The target is a deazaflavin-dependent oxidoreductase of the nitroreductase family, from a Caldilineaceae bacterium. The site lay along its N-terminal helical stretch and the neighbouring loops and strands.

Target sequence: MANPFFKLFIASHVGLYRMTKGKLGGTMGTNEILLLTTTGRKSGKVRTTPVVFFRDKATFIVVASNGGAANHPAWYHNLVADRKASITVKGEEIQVKASEATGKERARLWKTITDKADQFAQYQTKTEREIPVMVLKR

The starting design, a 68-residue minibinder: MSEKEKEFEELGEEYFEAVEEAIKALEYYRKNGKDPDEELERDAKKVDTGFFNFIEFYFKYFGDDFED

The two are predicted to dock like this:
Amino acid sequence: MANPFFKLFIASHVGLYRMTKGKLGGTMGTNEILLLTTTGRKSGKVRTTPVVFFRDKATFIVVASNGGAANHPAWYHNLVADRKASITVKGEEIQVKASEATGKERARLWKTITDKADQFAQYQTKTEREIPVMVLKR
Amino acid sequence: MSEKEKEFEELGEEYFEAVEEAIKALEYYRKNGKDPDEELERDAKKVDTGFFNFIEFYFKYFGDDFED
């Protein structure tokens, strides 16, 4: 069950990001933030959440780390149920299709990500689930 | 309220305070025709740090439990 303060926090951050086109709330440490908008797999409602992302050529990469928690984030399950989504990168909204990186592709992306942001390697040590790496293409 | 929940609430308050300060600075510089980038950069750093601390603490103790 989601914490009410957490819901308010996320909604406020999304609003701030949108109002300022990412000038506020657009980074987490040295990492960039996008807004990921998915269709709720249970409710069918539009869900938006800020997510750290990485670029790989013309694609956007998001990591379903959930801070190293035992369960995948809800947005991962939403993308598995419906791979059509949108992202907001600063002031630009982009329609994307999601796929999960596997095998050699995942290994390459994971190495690139953890080289840039060691905290994702730390998140993986906190959980037995393999943290999904999602590829978002136009 | 548990000690973890109280700390969580305090982190949230710090975040919202930083947000309020950033919005005031933005409004001031836009109204006065000044370049807000340097001042907004400082305030944005406070907002981003607050967000980072809040999210990291939340996932450490509560995890993301949104139903969808």

None of these binders was made or assayed, so every structure and binding effect is a prediction. The starting design, which had no reliable placement on the target, served as the first running best.

## Variant 1: F52->G/Y58->I

Both edits removed aromatic rings from the binder's second helix, where neither had established target contacts. The pair was predicted to impair binding, and the placement stayed uncertain. Glycine may have loosened the helix, but the edits could not be judged separately.

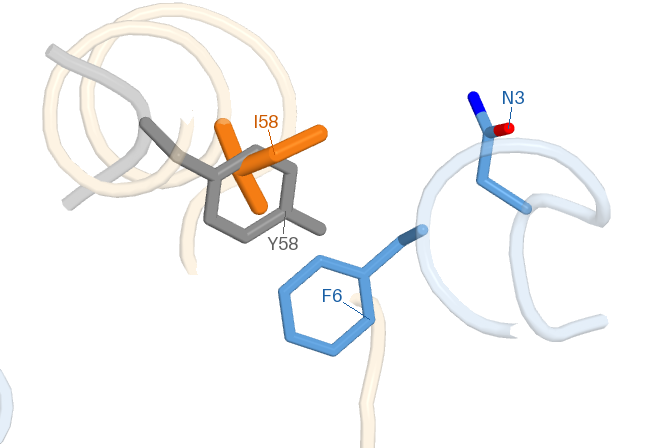
Y58->I near target N3 and F6, with the old side chain gray, the new one orange and target residues blue. Each close-up shows one of several predicted models, with close polar atoms joined by dashes; the description keeps to bonds found in a majority of the models.

## Variant 2: F16->L/D68->R

F16 in the binder's first helix shrank to leucine, and the C-terminal D68 reversed its charge. Neither had a known target partner. The modelled interface deteriorated, and with the binder still unsettled, there were no contacts to explain why.

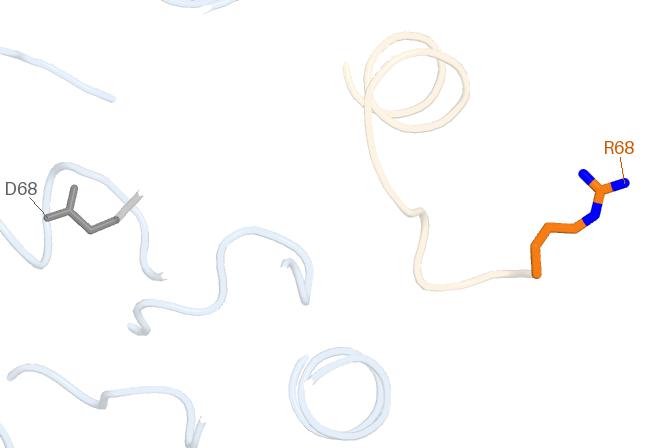
D68->R, with the old binder laid onto the new pose and no target residue close enough to draw.

## Variant 3: F8->I/F59->K/D68->F

Each binder helix lost a phenylalanine and the tail gained one, all at positions without defined contacts. This combination was predicted to impair binding. No trustworthy arrangement emerged, leaving the cause open.

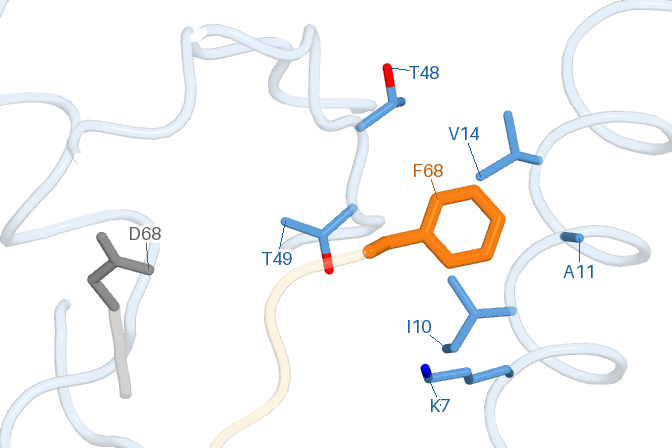
D68->F near target K7, I10, A11, V14, T48 and T49, with the old binder laid onto the new pose.

## Variant 4: F66->E

An acid replaced F66 in the binder's tail, which had no assignable contacts. Predicted binding was essentially unchanged. Since neither design docked convincingly, this said little about the position's preferences.

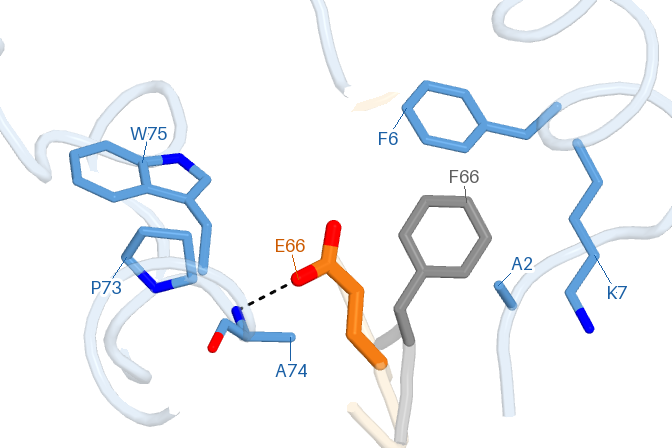
F66->E near target A2, F6, K7, P73, A74 and W75.

## Variant 5: F52->S

F52 in the second helix, with no established partner, became a small polar residue. The modelled interface improved, and the variant became the running best. The binder now had a defined position, with S52 against target M28. The bulky ring had probably kept the helix from approaching this target loop. Glycine had also made room in variant 1, but it favors helices less and had come with another edit.

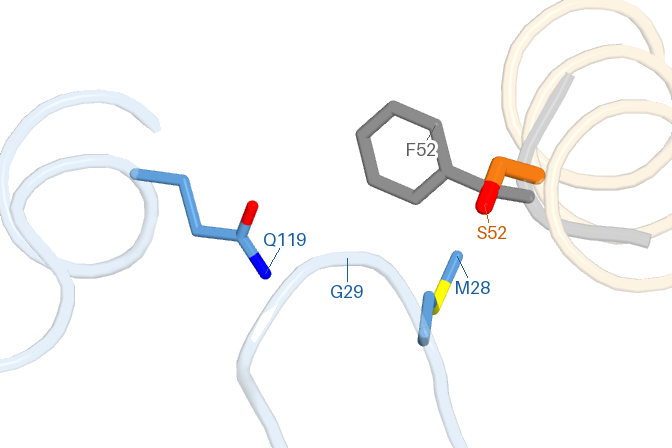
F52->S near target M28, G29 and Q119.

## Variant 6: F16->L/D48->L

Binder F16 had rested against target S12. D48, in the second helix, had lain against target T27 and M28, hydrogen-bonding to T27 and the backbone of G29. Replacing both with leucine was predicted to impair binding severely, and the defined placement was lost. Leucine cannot make aspartate's side-chain hydrogen bonds, a plausible cause, though F16->L may have contributed.

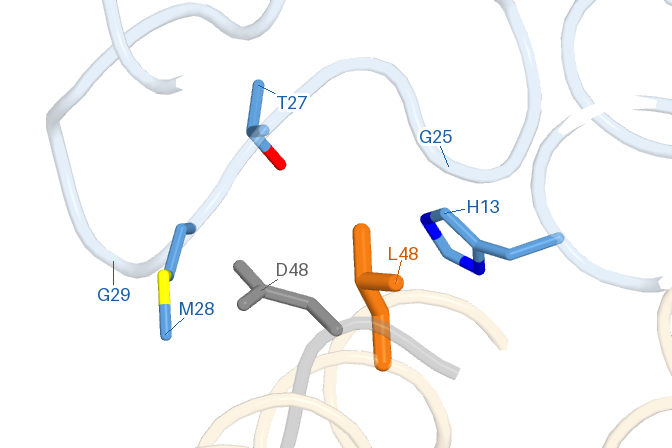
D48->L near target H13, G25, T27, M28 and G29, with the variant laid onto the earlier design's pose.

## Variant 7: D35->P/Y58->V

D35, in the loop between the binder's helices, had made no lasting target contact, while Y58 had leaned on target N3 and F6. The modelled interface deteriorated sharply, and the binder could no longer be placed reliably. Valine was probably too short to stand in for tyrosine, and proline may also have altered the loop.

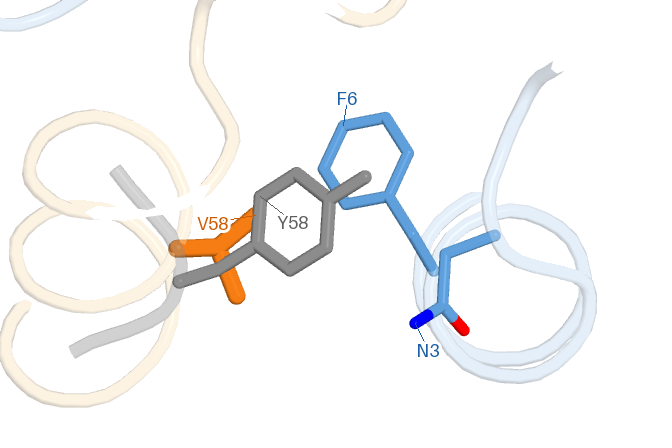
Y58->V near target N3 and F6.

## Variant 8: S52->L/F54->D/F66->H

Binder S52 had touched target M28, F54 had nestled against target F5, F6 and F9, and F66 had met target A2, F6 and K7. Together the edits were predicted to impair binding greatly, leaving no dependable docking. A charge beside the target's phenylalanines and renewed bulk at binder position 52 were both likely liabilities, but neither was isolated.

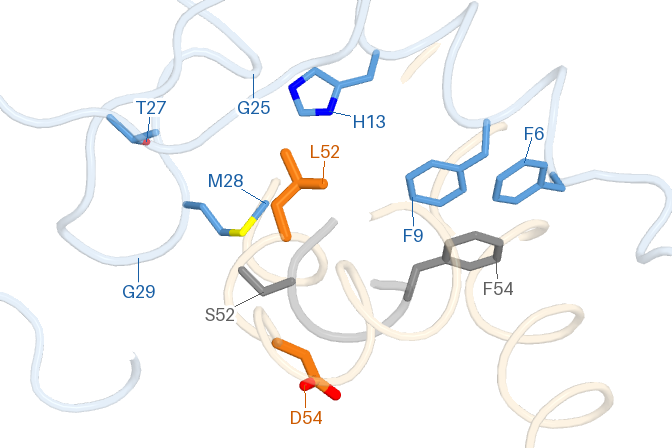
S52->L and F54->D near target F6, F9, H13, G25, T27, M28 and G29.

## Variant 9: Y58->F

This edit removed only the hydroxyl from the binder ring lying against target N3 and F6. It was predicted to impair binding, and the placement became uncertain. The hydroxyl apparently mattered, although the running best showed no hydrogen bond from it to the target that would explain this.

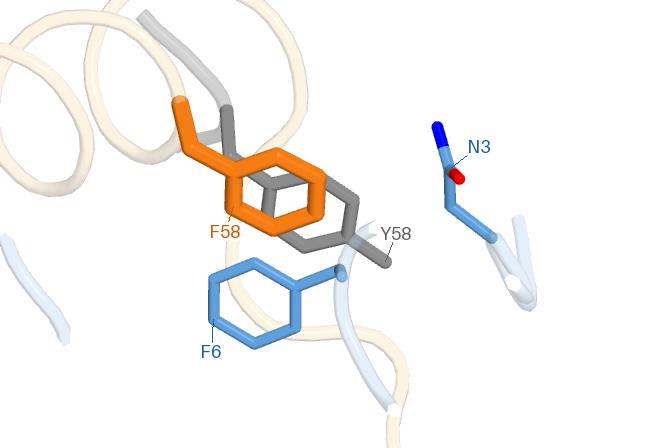
Y58->F near target N3 and F6.

## Variant 10: F59->Y/D65->L/D68->H

Binder F59 had touched target N66 and G67, and D65 had touched target M1 and A2, hydrogen-bonding to the A2 backbone. D68 had sat against target G40 and K42, with a salt bridge to R47 and hydrogen bonds to K42, S43 and N78.

The modelled interface deteriorated. Y59 kept the old ring's partners, but L65 and H68 found no stable ones, and binder F66 lost target A2, F6 and K7. Removing the two acids probably released the tail.

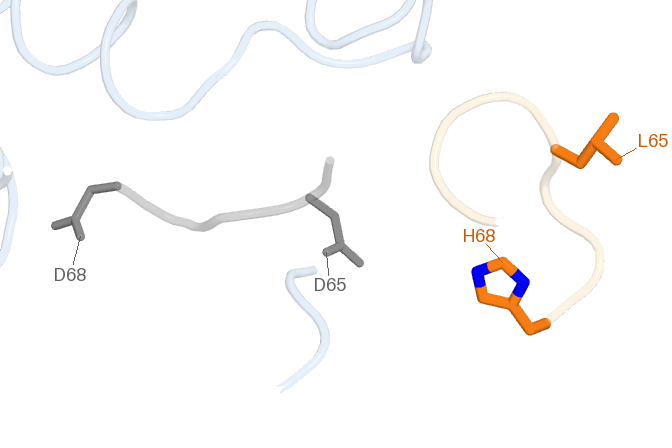
D68->H and D65->L, with the old binder laid onto the new pose and no target residue close enough to draw.

## Variant 11: I55->T

I55, in the second helix, had fitted against target F6, F9 and M28. Threonine there was predicted to impair binding. It only grazed F9 and M28 and no longer reached F6, suggesting that it was too small and polar for this hydrophobic patch. Other contacts shifted too: binder Y15 moved its hydrogen bond from target H13 to S12, and binder F16 lost S12.

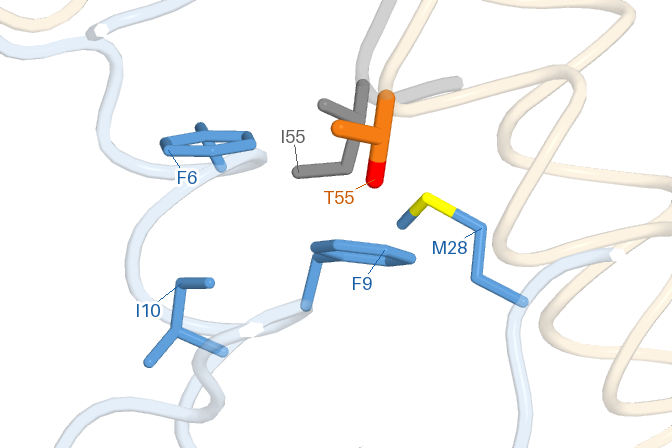
I55->T near target F6, F9, I10 and M28.

## Variant 12: Y15->L/V19->F

In the first helix, Y15 had lain against target F9 and H13, hydrogen-bonding to H13, and V19 had touched target L16. The modelled interface deteriorated badly, with no credible placement remaining. Leucine gave up both the ring and the hydrogen bond, while phenylalanine may have crowded target L16. Either could have been responsible.

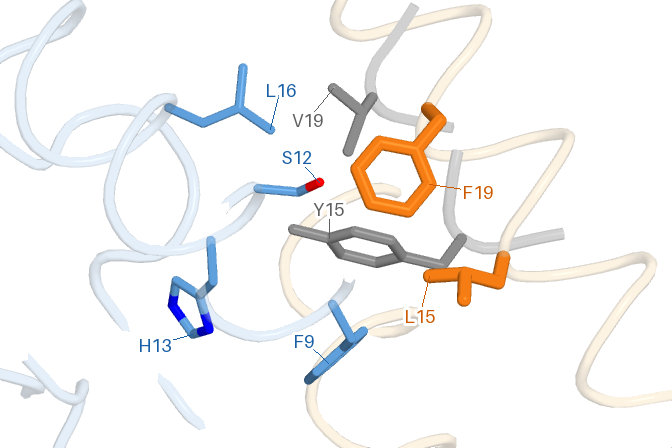
Y15->L and V19->F near target F9, S12, H13 and L16.

## Variant 13: V47->I

V47 in the second helix had only brushed target H13, L16 and G25. Lengthening it by one carbon was predicted to impair binding and left the docking unclear. Space may have been tight, though such faint contacts did not establish that.

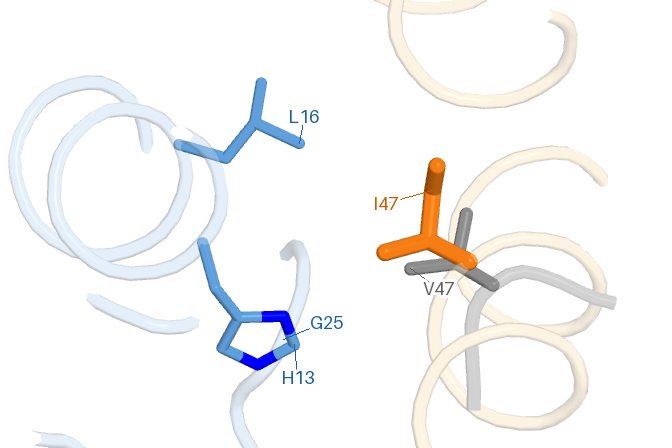
V47->I near target H13, L16 and G25.

## Variant 14: D48->A

Alanine removed the binder carboxylate that had hydrogen-bonded to target T27 and G29, beside M28. This single edit was predicted to impair binding severely, and the binder lost its defined position. Since alanine adds no bulk and suits helices, the missing polar anchor was the likely cause, as suspected with leucine.

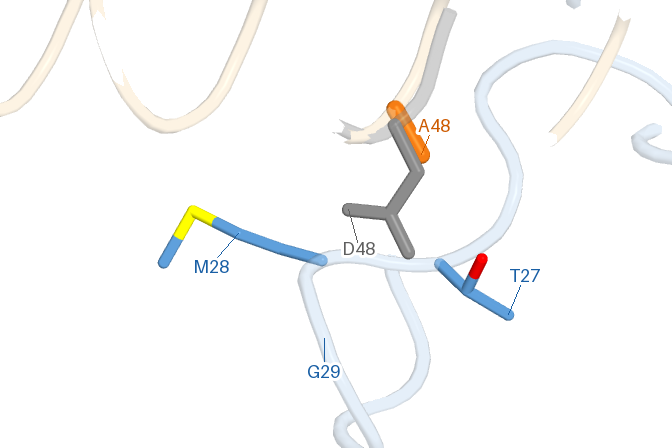
D48->A near target T27, M28 and G29.

## Variant 15: D48->A/D65->V

The same alanine was paired with valine at D65, the binder tail residue that had contacted target M1 and A2. The modelled interface again deteriorated sharply, and the placement was unreliable. D48->A alone had done as much, so valine's own effect was unclear, beyond offering no rescue.

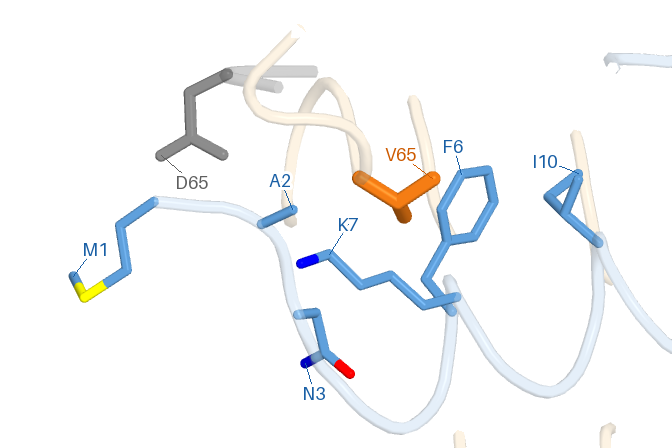
D65->V near target M1, A2, N3, F6, K7 and I10, with the variant laid onto the earlier design's pose.

## Variant 16: D48->H/D65->W

Rings replaced the binder aspartates that had held the target's T27–G29 loop and its N-terminus. A large impairment of binding was predicted, with no settled arrangement. Histidine can hydrogen-bond, but its size and lack of negative charge probably made it a poor substitute at position 48. The tryptophan's share could not be separated.

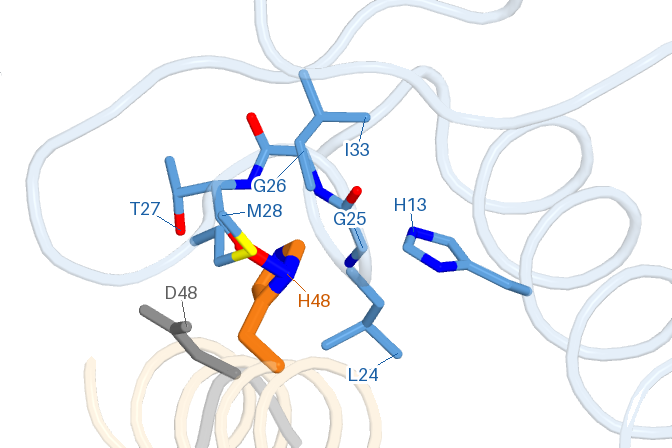
D48->H near target H13, L24, G25, G26, T27, M28 and I33.

## Variant 17: E9->F/G12->M/F59->Y

E9 and G12 in the first helix had only skimmed target F5, while F59 had touched target N66 and G67. The modelled interface improved greatly, and all three edits passed into the running best.

Binder F9 and M12 now both pressed against target F5, and Y59 kept N66. Binder D48 shifted its backbone partners from target G29 to G25 and T27, and binder F51 lost target M28. Covering target F5 with hydrophobic side chains was the likeliest benefit, and replacing glycine may have steadied the helix, but no edit was tested alone.

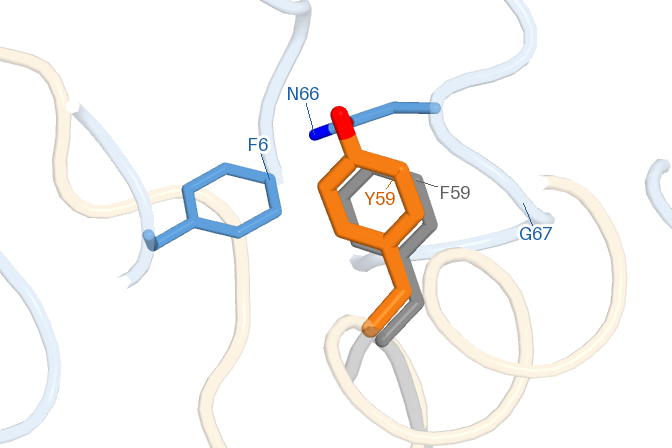
F59->Y near target F6, N66 and G67.

## Variant 18: I23->V/F54->V

I23 in the first helix had made slight contact with target L16 and L24, and F54 had rested on target F6 and F9. Trimming both to valine was predicted to improve binding, and both edits were kept.

V23 lightly touched target L16 and M19, and V54 retained target F9. Binder F8 gained target F6, while D48 returned to target M28 and G29. Smaller side chains may have let the helices settle better, though the contacts did not single out either edit.

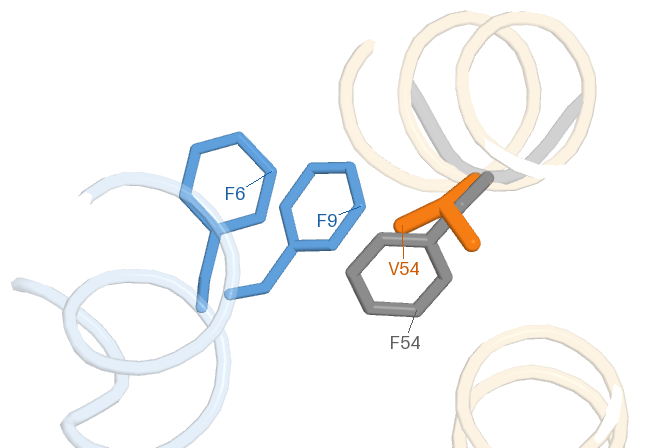
F54->V near target F6 and F9.

## What the predictions favor

Variant 18 was the overall best, carrying E9->F/G12->M/I23->V/F52->S/F54->V/F59->Y. Its modelled interface was confidently defined and greatly improved over the start.

Final sequence: MSEKEKEFFELMEEYFEAVEEAVKALEYYRKNGKDPDEELERDAKKVDTGFSNVIEFYYKYFGDDFED

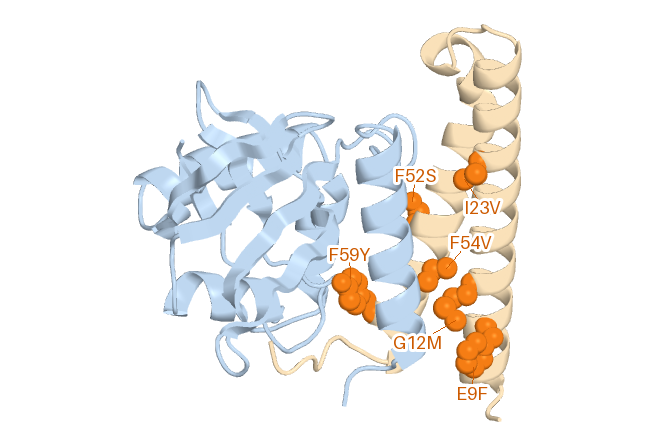
The final complex, with the target pale blue, the binder pale orange and side chains differing from the start as orange spheres.

The predictions favored hydrophobic cover for target F5, F6, F9 and M28, supplied by binder F8, F9, M12, F51, V54, I55 and F66. Valine sufficed at position 54, whereas threonine at 55 fell short.

Polar anchors surrounded this core. Binder D48 held the target's T27–G29 loop, Y15 hydrogen-bonded to target H13, and D68 paired with target R47. Binder Y58 hydrogen-bonded to the target N3 backbone in the final model, perhaps explaining the preference for tyrosine. Single edits supported D48 and Y58, while evidence for Y15 and D68 came from combined edits.

The predictions also favored a small residue at binder position 52, beside target M28, and valine over isoleucine at 47. They argued against replacing D48, removing the Y58 hydroxyl and, less certainly, stripping the tail of its acids or putting a charge at position 54 among the target's phenylalanines.